Mutational series of an antibody Fv against a GIY-YIG domain-containing protein

The binder covers a surface of the GIY-YIG domain-containing protein where a strand rich in aromatic residues lies beside helices bearing charged and hydrophobic side chains. All structures and binding outcomes here are computed predictions, not measurements.

Target sequence: MGARHYYVYILASHIGGTLYIGVTNDLIRRVGEHKLKLVEGFTEKYDVVKLVYFEQFDDPENAIKREKRLKKWSRAWKIALIEKDNPGWIDLYPEIAGGGG

Starting Fv: VH: QVQLVESGGGVVQPGRSLRLSCAASGFTFSMFFMHWVRQAPGKGLEWVAVINPSGSSSYSVDSVKGRFTISRDNSKNTLFLQMNSLRAEDTAVYYCAKGAGINTLQLRLTVWGQGTTVTVSS VL: QSVLTQPPSVSAAPGQKVTISCSGSSSIVNMGAVSWYQQLPGTAPKLLIYDADLRRSGIPDRFSGSKSGTSTTLGITGLQTGDEADYYCGTSDSNSPGGVFGGGTKLTVL

Predicted structure:
Amino acid sequence: MGARHYYVYILASHIGGTLYIGVTNDLIRRVGEHKLKLVEGFTEKYDVVKLVYFEQFDDPENAIKREKRLKKWSRAWKIALIEKDNPGWIDLYPEIAGGGG
Amino acid sequence: QVQLVESGGGVVQPGRSLRLSCAASGFTFSMFFMHWVRQAPGKGLEWVAVINPSGSSSYSVDSVKGRFTISRDNSKNTLFLQMNSLRAEDTAVYYCAKGAGINTLQLRLTVWGQGTTVTVSS
Amino acid sequence: QSVLTQPPSVSAAPGQKVTISCSGSSSIVNMGAVSWYQQLPGTAPKLLIYDADLRRSGIPDRFSGSKSGTSTTLGITGLQTGDEADYYCGTSDSNSPGGVFGGGTKLTVL
């Protein structure tokens, strides 16, 4: 009933860069794993590890449906989604992983 | 579990001020857009204001612009609504509500408090 | 007066079906991302459906959402007396961070 959370998220390499859309039940751990793979040399070609967008869900089926919908959007629509509330493509990870602030 | 509790409502005369508080618990408060929604007696829901996760940016409905200020203190997990120059038409139950993430494209208010009542009356 | 239009009331008997429409201009509000809320008497609103048709966990499957053009619809089947409530659609303003609710629909179960 909302005790378990799921997230659809977007990673970017840099402002205007390569985008990756994923779904997870543990946003902080999953994004941390993407960043750790970069540091340990298991990186993807474009170092797509900046968390620029996320949405929370209380149901895994709906999170998966939303992820699939977003993946079908044009790049322009995905960029507009990010920029509505994060025009600078600021990495959101430090704030959610570091607590509070 | 996830909970929002509003406080600070009361009966005040027109032209006076009130500050509403909303205590949040059971989630990482600093991750989410937070909202105020009000409902006048016998009327529908009216969206009032929103504030981004850091508290650096906010927006409010035109009817309260310049009079109401939404703010947050992430170290205390608390949302505020400062209401100045109150008018009779501001009489309502005020709800605190949690957004679903870092996006205002949807009005997706996943958790609501039970509300606090503001009455502006001579 | 809201830029999201809902009928002011609907009614039907227990076991029947009702639909509640929500319409608006896509240039003013985001009609592709409508949410539906139930407000039981004396209580805070509760989110039922979001993104037009995604039903929240714990909401019975007799509640459904759909969209067509500039309109979004809440459907309720197998009506129960406990469904008697006010129902609101809501979405974001197309041109600001602001939110918008419809005027609400009172459902009476006869």

Binder residues carry the prefix VH or VL and are numbered sequentially along each chain; unprefixed residues belong to the target. The starting Fv serves as the first lead.

Design 1. VH L105F changes a CDR-H3 leucine resting on L81, and VL Y50M replaces a framework tyrosine that contacts F57 and hydrogen-bonds to N62. According to the prediction, the pair makes the binder better at holding the target, and this design becomes the current lead. The phenylalanine reaches W73, A80, L81 and K84, while the methionine touches F57 and N62 without the hydrogen bond. Hydrogen bonds to E55, R69 and K84 appear elsewhere. Broader hydrophobic contact may help, but neither mutation is tested alone.

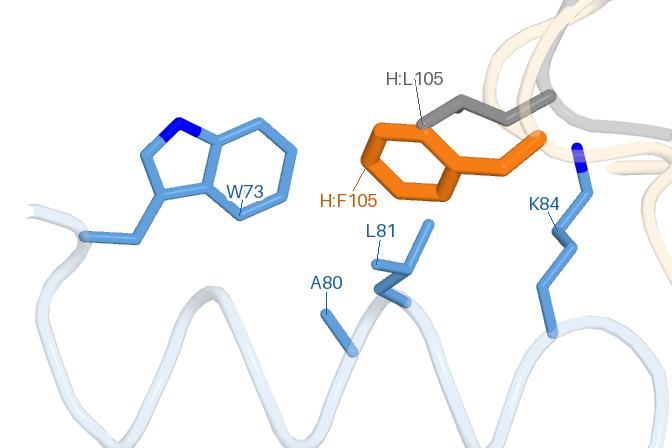
VH L105F beside W73, A80, L81 and K84, with the old side chain gray, the new one orange and target residues blue. Only one of the repeated predictions is pictured each time, with dashes for its possible hydrogen bonds; only those that persist from model to model count as bonds in the text.

Design 2. VL L54F alters a CDR-L2 leucine lying against helix residues N62, K65 and R69. With this mutation, the predicted hold on the target loosens greatly, and the lead stands. The binder can no longer be placed reliably, which suggests that this site is sensitive to side-chain shape.

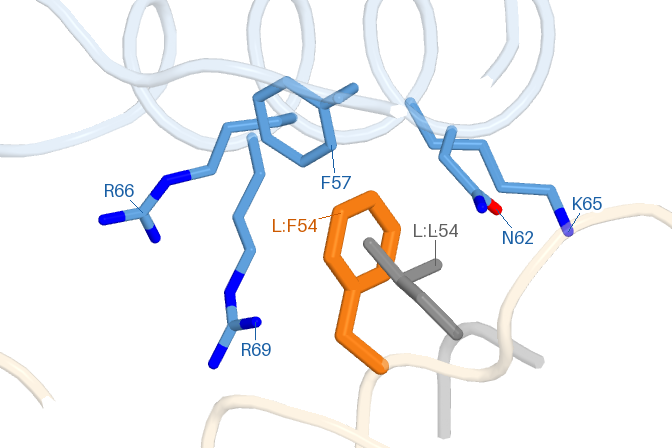
VL L54F with target residues N62, K65 and R69.

Design 3. VH F32N replaces a CDR-H1 ring that leans on Q56. The resulting complex is predicted to be looser than with the current lead, so the mutation is dropped. Asparagine only grazes Q56, and VH Q106 loses its hydrogen bond to E55. The smaller amide probably cannot cover Q56 as the ring does.

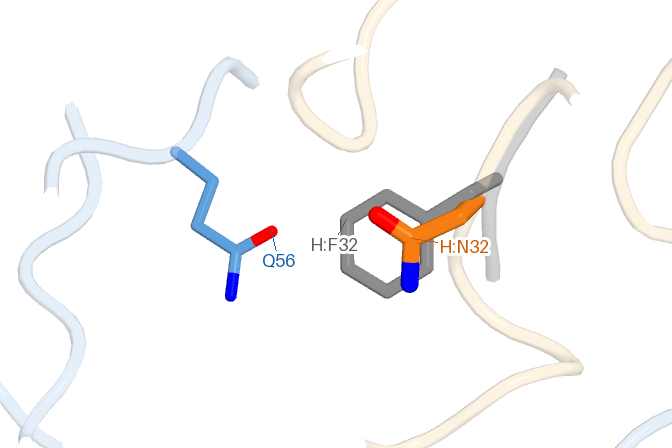
VH F32N beside target Q56.

Design 4. VH A100S and VH R108L both lie in CDR-H3. The alanine pairs backbone to backbone with Q56, while the arginine forms a salt bridge with E55, hydrogen-bonds to the Q56 backbone and contacts F57. For this pair, the model expects binding to fall, and neither is kept. Serine preserves the backbone pairing, but leucine makes no lasting contact. Loss of the arginine's polar interactions is the likely cause, though it is not isolated.

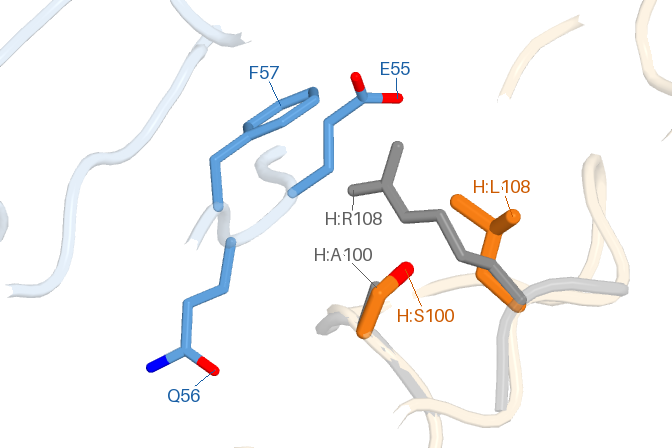
VH R108L and VH A100S with E55, Q56 and F57.

Design 5. VL D53L and VL R56Y replace CDR-L2 residues that form salt bridges with R69 and D58, respectively. Compared with the current lead, they produce far looser predicted binding and are discarded. No dependable bound arrangement emerges. Neutral side chains cannot form these bridges, which may explain the result, although each mutation's share is unknown.

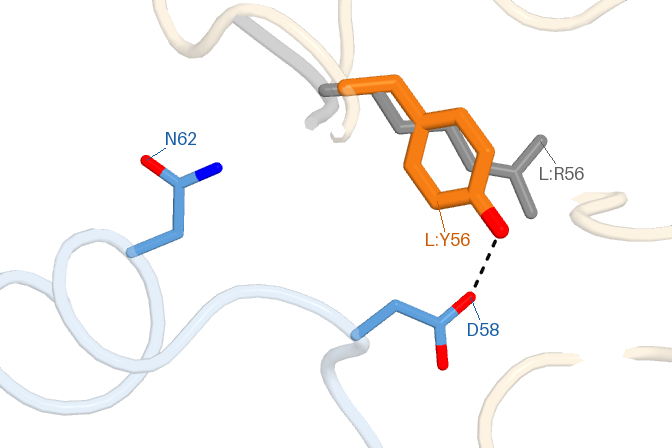
VL R56Y with target residues D58 and N62.

Design 6. VH G101A adds a methyl group to a CDR-H3 glycine that skims F54, and VL L54V shortens the leucine against N62, K65 and R69. According to the prediction, they make the binder much worse at holding the target, leaving the lead unchanged. The binder's position is too uncertain for contacts to explain why. The loop may need glycine's small size, valine may fit the helix poorly, or both.

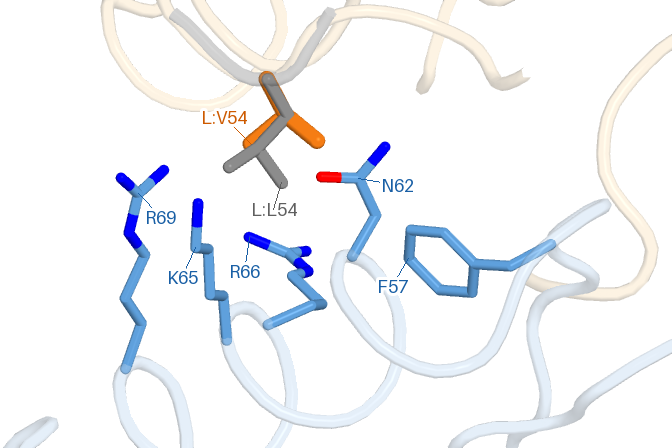
VL L54V near N62, K65 and R69, with the variant laid onto the earlier design's pose.

Design 7. VH N103Y enlarges a CDR-H3 asparagine that sits against Y53. With it, the modelled hold loosens sharply, and asparagine stays. The tyrosine adds contacts with E55 and L81 and a hydrogen bond to R66, but VH F105 loses W73 and A80, and VH T104 loses its backbone bond to K84. The ring appears to gain its contacts by displacing its neighbors.

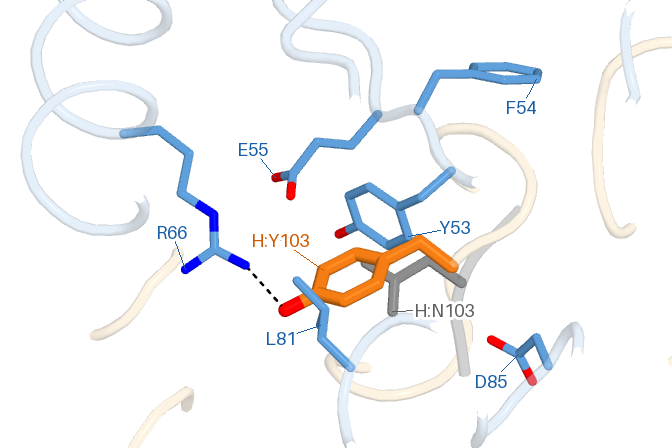
VH N103Y among Y53, E55, R66 and L81.

Design 8. VL S92G removes the side chain of a CDR-L3 serine in marginal contact with K84. The complex is predicted to be tighter than with the current lead, and the mutation is carried forward. Glycine itself remains marginal, but VL I28 now meets K84, VL M31 meets W73, and VH T104 bonds to K84 through its side chain instead of its backbone. Contacts of VH M31 with I96 and VH F105 with W73 lapse. The benefit seems indirect, perhaps from letting nearby loops resettle.

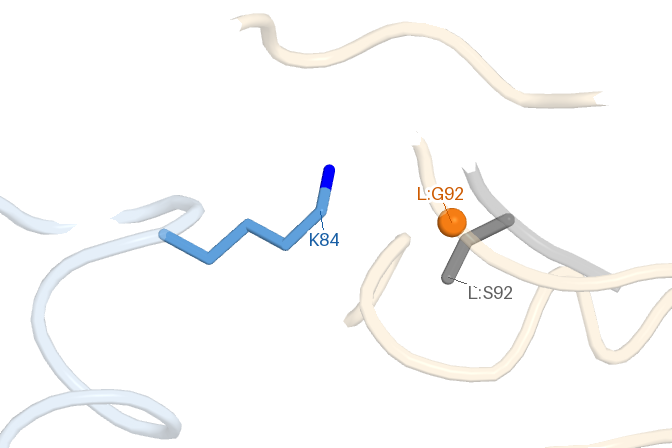
VL S92G near target K84.

Design 9. VH S54M changes a CDR-H2 serine that brushes E95, and VL L54Y replaces the leucine now resting on K65. The model expects binding to fall steeply, so both are dropped. Methionine lies against E95, and tyrosine spreads over N62, K65, R66 and R69, hydrogen-bonding to the last. However, VL D51 loses its packing with R66 and its backbone bond to R69, and VL M50 leaves N62. Together with designs 2 and 6, this suggests that leucine's shape suits the site.

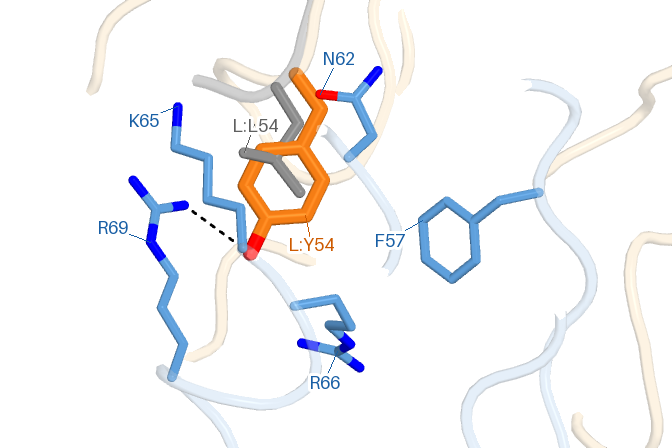
VL L54Y with N62, K65, R66 and R69.

Design 10. VH T104N replaces a CDR-H3 threonine hydrogen-bonded to K84 and D85. Compared with the current lead, it produces looser predicted binding and is not retained. Asparagine scarcely reaches either residue. Polarity alone seems insufficient here, and the placement of threonine's hydroxyl probably matters.

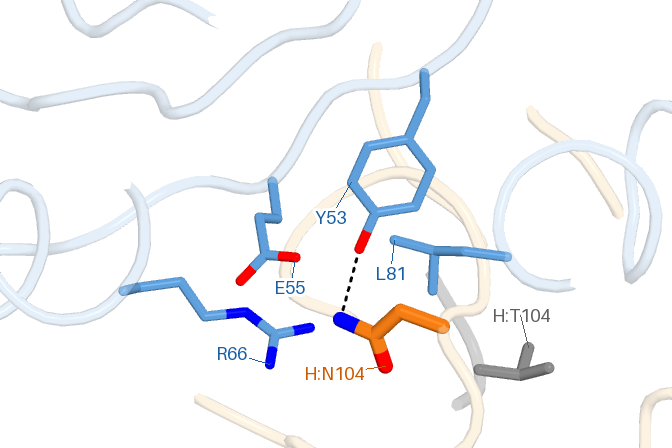
VH T104N with Y53, E55, R66 and L81, with the old binder laid onto the new pose.

Design 11. VH F33V shrinks a CDR-H1 residue lying over D85, and VH G101H puts a ring on the glycine near F54. According to the prediction, they make the binder far worse at holding the target, and the lead stands. Valine loses D85, while histidine contacts E55. Hydrogen bonds from VH N103 to Y53 and from the VH T104 side chain to D85 disappear, and VH R108 approaches the like-charged R66. Either mutation could be unseating CDR-H3.

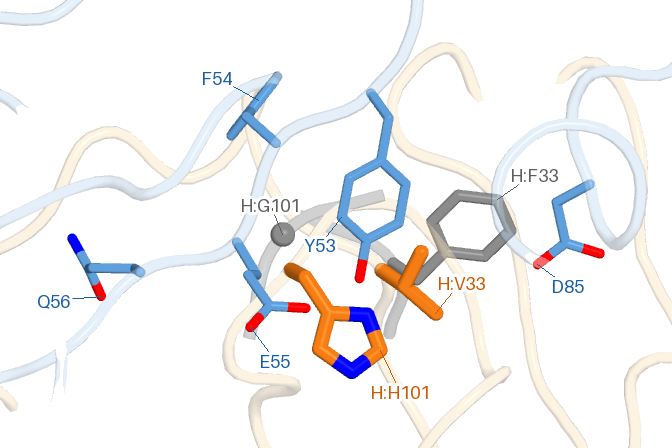
VH G101H and VH F33V with F54, E55 and D85.

Design 12. VL M31Y changes a CDR-L1 methionine against W73 and W77, and VL S57H changes a CDR-L2 serine against D59. With both, the predicted hold is essentially unchanged, and neither is adopted. The new side chains keep the same partners, suggesting that these positions have room for larger residues.

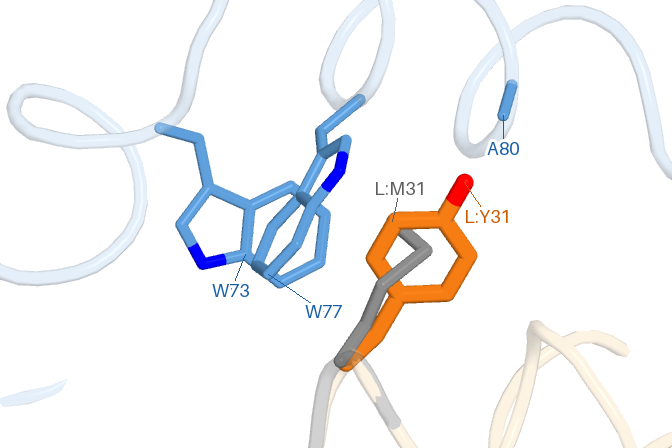
VL M31Y with W73, W77 and A80.

Design 13. VH I102V trims a CDR-H3 isoleucine nestled among Y53, F54 and L92, while VL M31W replaces the methionine on W73 and W77. The modelled complex is about as tight as with the current lead, which is retained. Valine keeps the isoleucine's partners, whereas tryptophan finds no stable contact. Gains elsewhere, including a VH Q106 bond to E55, may compensate, or VL position 31 may contribute little.

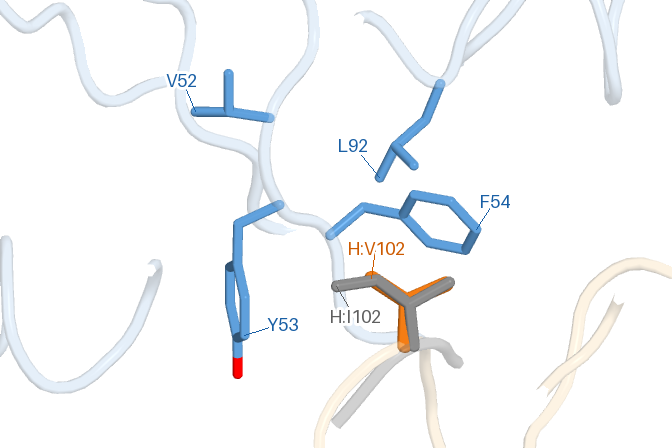
VH I102V with Y53, F54 and L92.

Design 14. VH A100R replaces the alanine paired with the Q56 backbone, and VL R56N replaces the arginine bridging to D58. The model expects binding to fall substantially, and both are discarded. No reliable complex is available to show why. Crowding at the strand and loss of the salt bridge are both plausible.

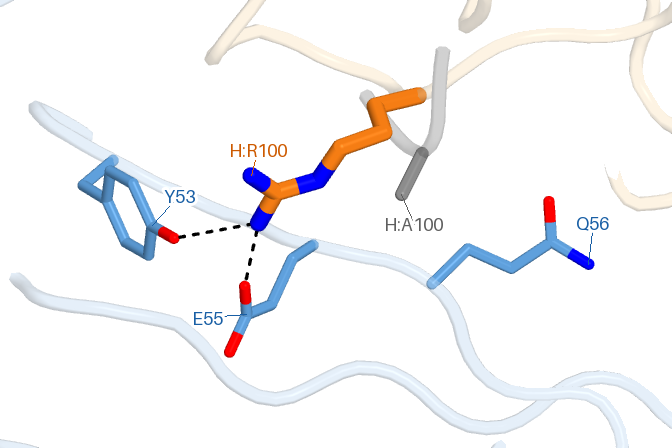
VH A100R with Y53, E55 and Q56.

Design 15. VH P53L changes a CDR-H2 proline lacking any consistent target contact, and VH R108K replaces the arginine engaging E55, Q56 and F57. Compared with the current lead, they produce tighter predicted binding and are kept. Leucine reaches F54, which VH M31 gives up while regaining I96. Lysine loses F57 but preserves the E55 salt bridge and the bond to the Q56 backbone. Added hydrophobic contact with the charge conserved may explain the gain, though neither mutation is isolated.

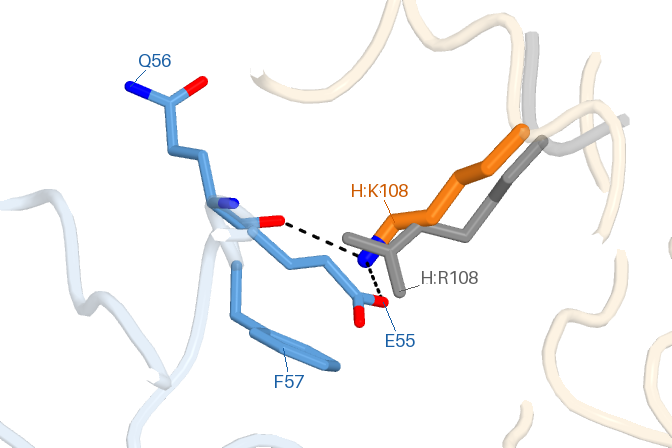
VH R108K with E55, Q56 and F57.

Design 15 ranks highest overall and is predicted to bind far better than the starting Fv. It carries VH P53L, VH L105F, VH R108K, VL Y50M and VL S92G.

Final Fv: VH: QVQLVESGGGVVQPGRSLRLSCAASGFTFSMFFMHWVRQAPGKGLEWVAVINLSGSSSYSVDSVKGRFTISRDNSKNTLFLQMNSLRAEDTAVYYCAKGAGINTFQLKLTVWGQGTTVTVSS VL: QSVLTQPPSVSAAPGQKVTISCSGSSSIVNMGAVSWYQQLPGTAPKLLIMDADLRRSGIPDRFSGSKSGTSTTLGITGLQTGDEADYYCGTGDSNSPGGVFGGGTKLTVL

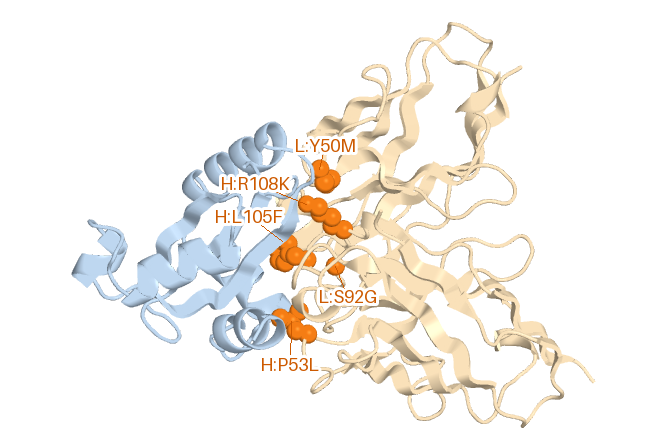
The final complex, with the target pale blue, the binder pale orange and side chains differing from the start shown as orange spheres.

The predictions favor a CDR-H3 that pairs with the target strand through the backbones of VH A100 and VH I102, with isoleucine or valine at the latter position. They also favor compact VH N103 against Y53, VH T104 bonding to K84 and D85, a positive charge at VH 108 facing E55, and aromatic VH F32 over Q56. The best design adds hydrophobic contact through VH F105 on the L81 helix, VH L53 on F54 and VL M50 on F57, each introduced only as part of a pair. In VL, the predictions favor glycine at 92, leucine at 54 and complementary charges, with VL D51 and VL D53 facing the R66/R69 patch and VL R56 facing D58.

They disfavor aromatic rings at VL 54 and VH 103, even when these add contacts. On the evidence of paired mutations only, they also disfavor neutralizing the salt bridges, shrinking VH F33, replacing VH G101 or placing a long side chain at VH 100.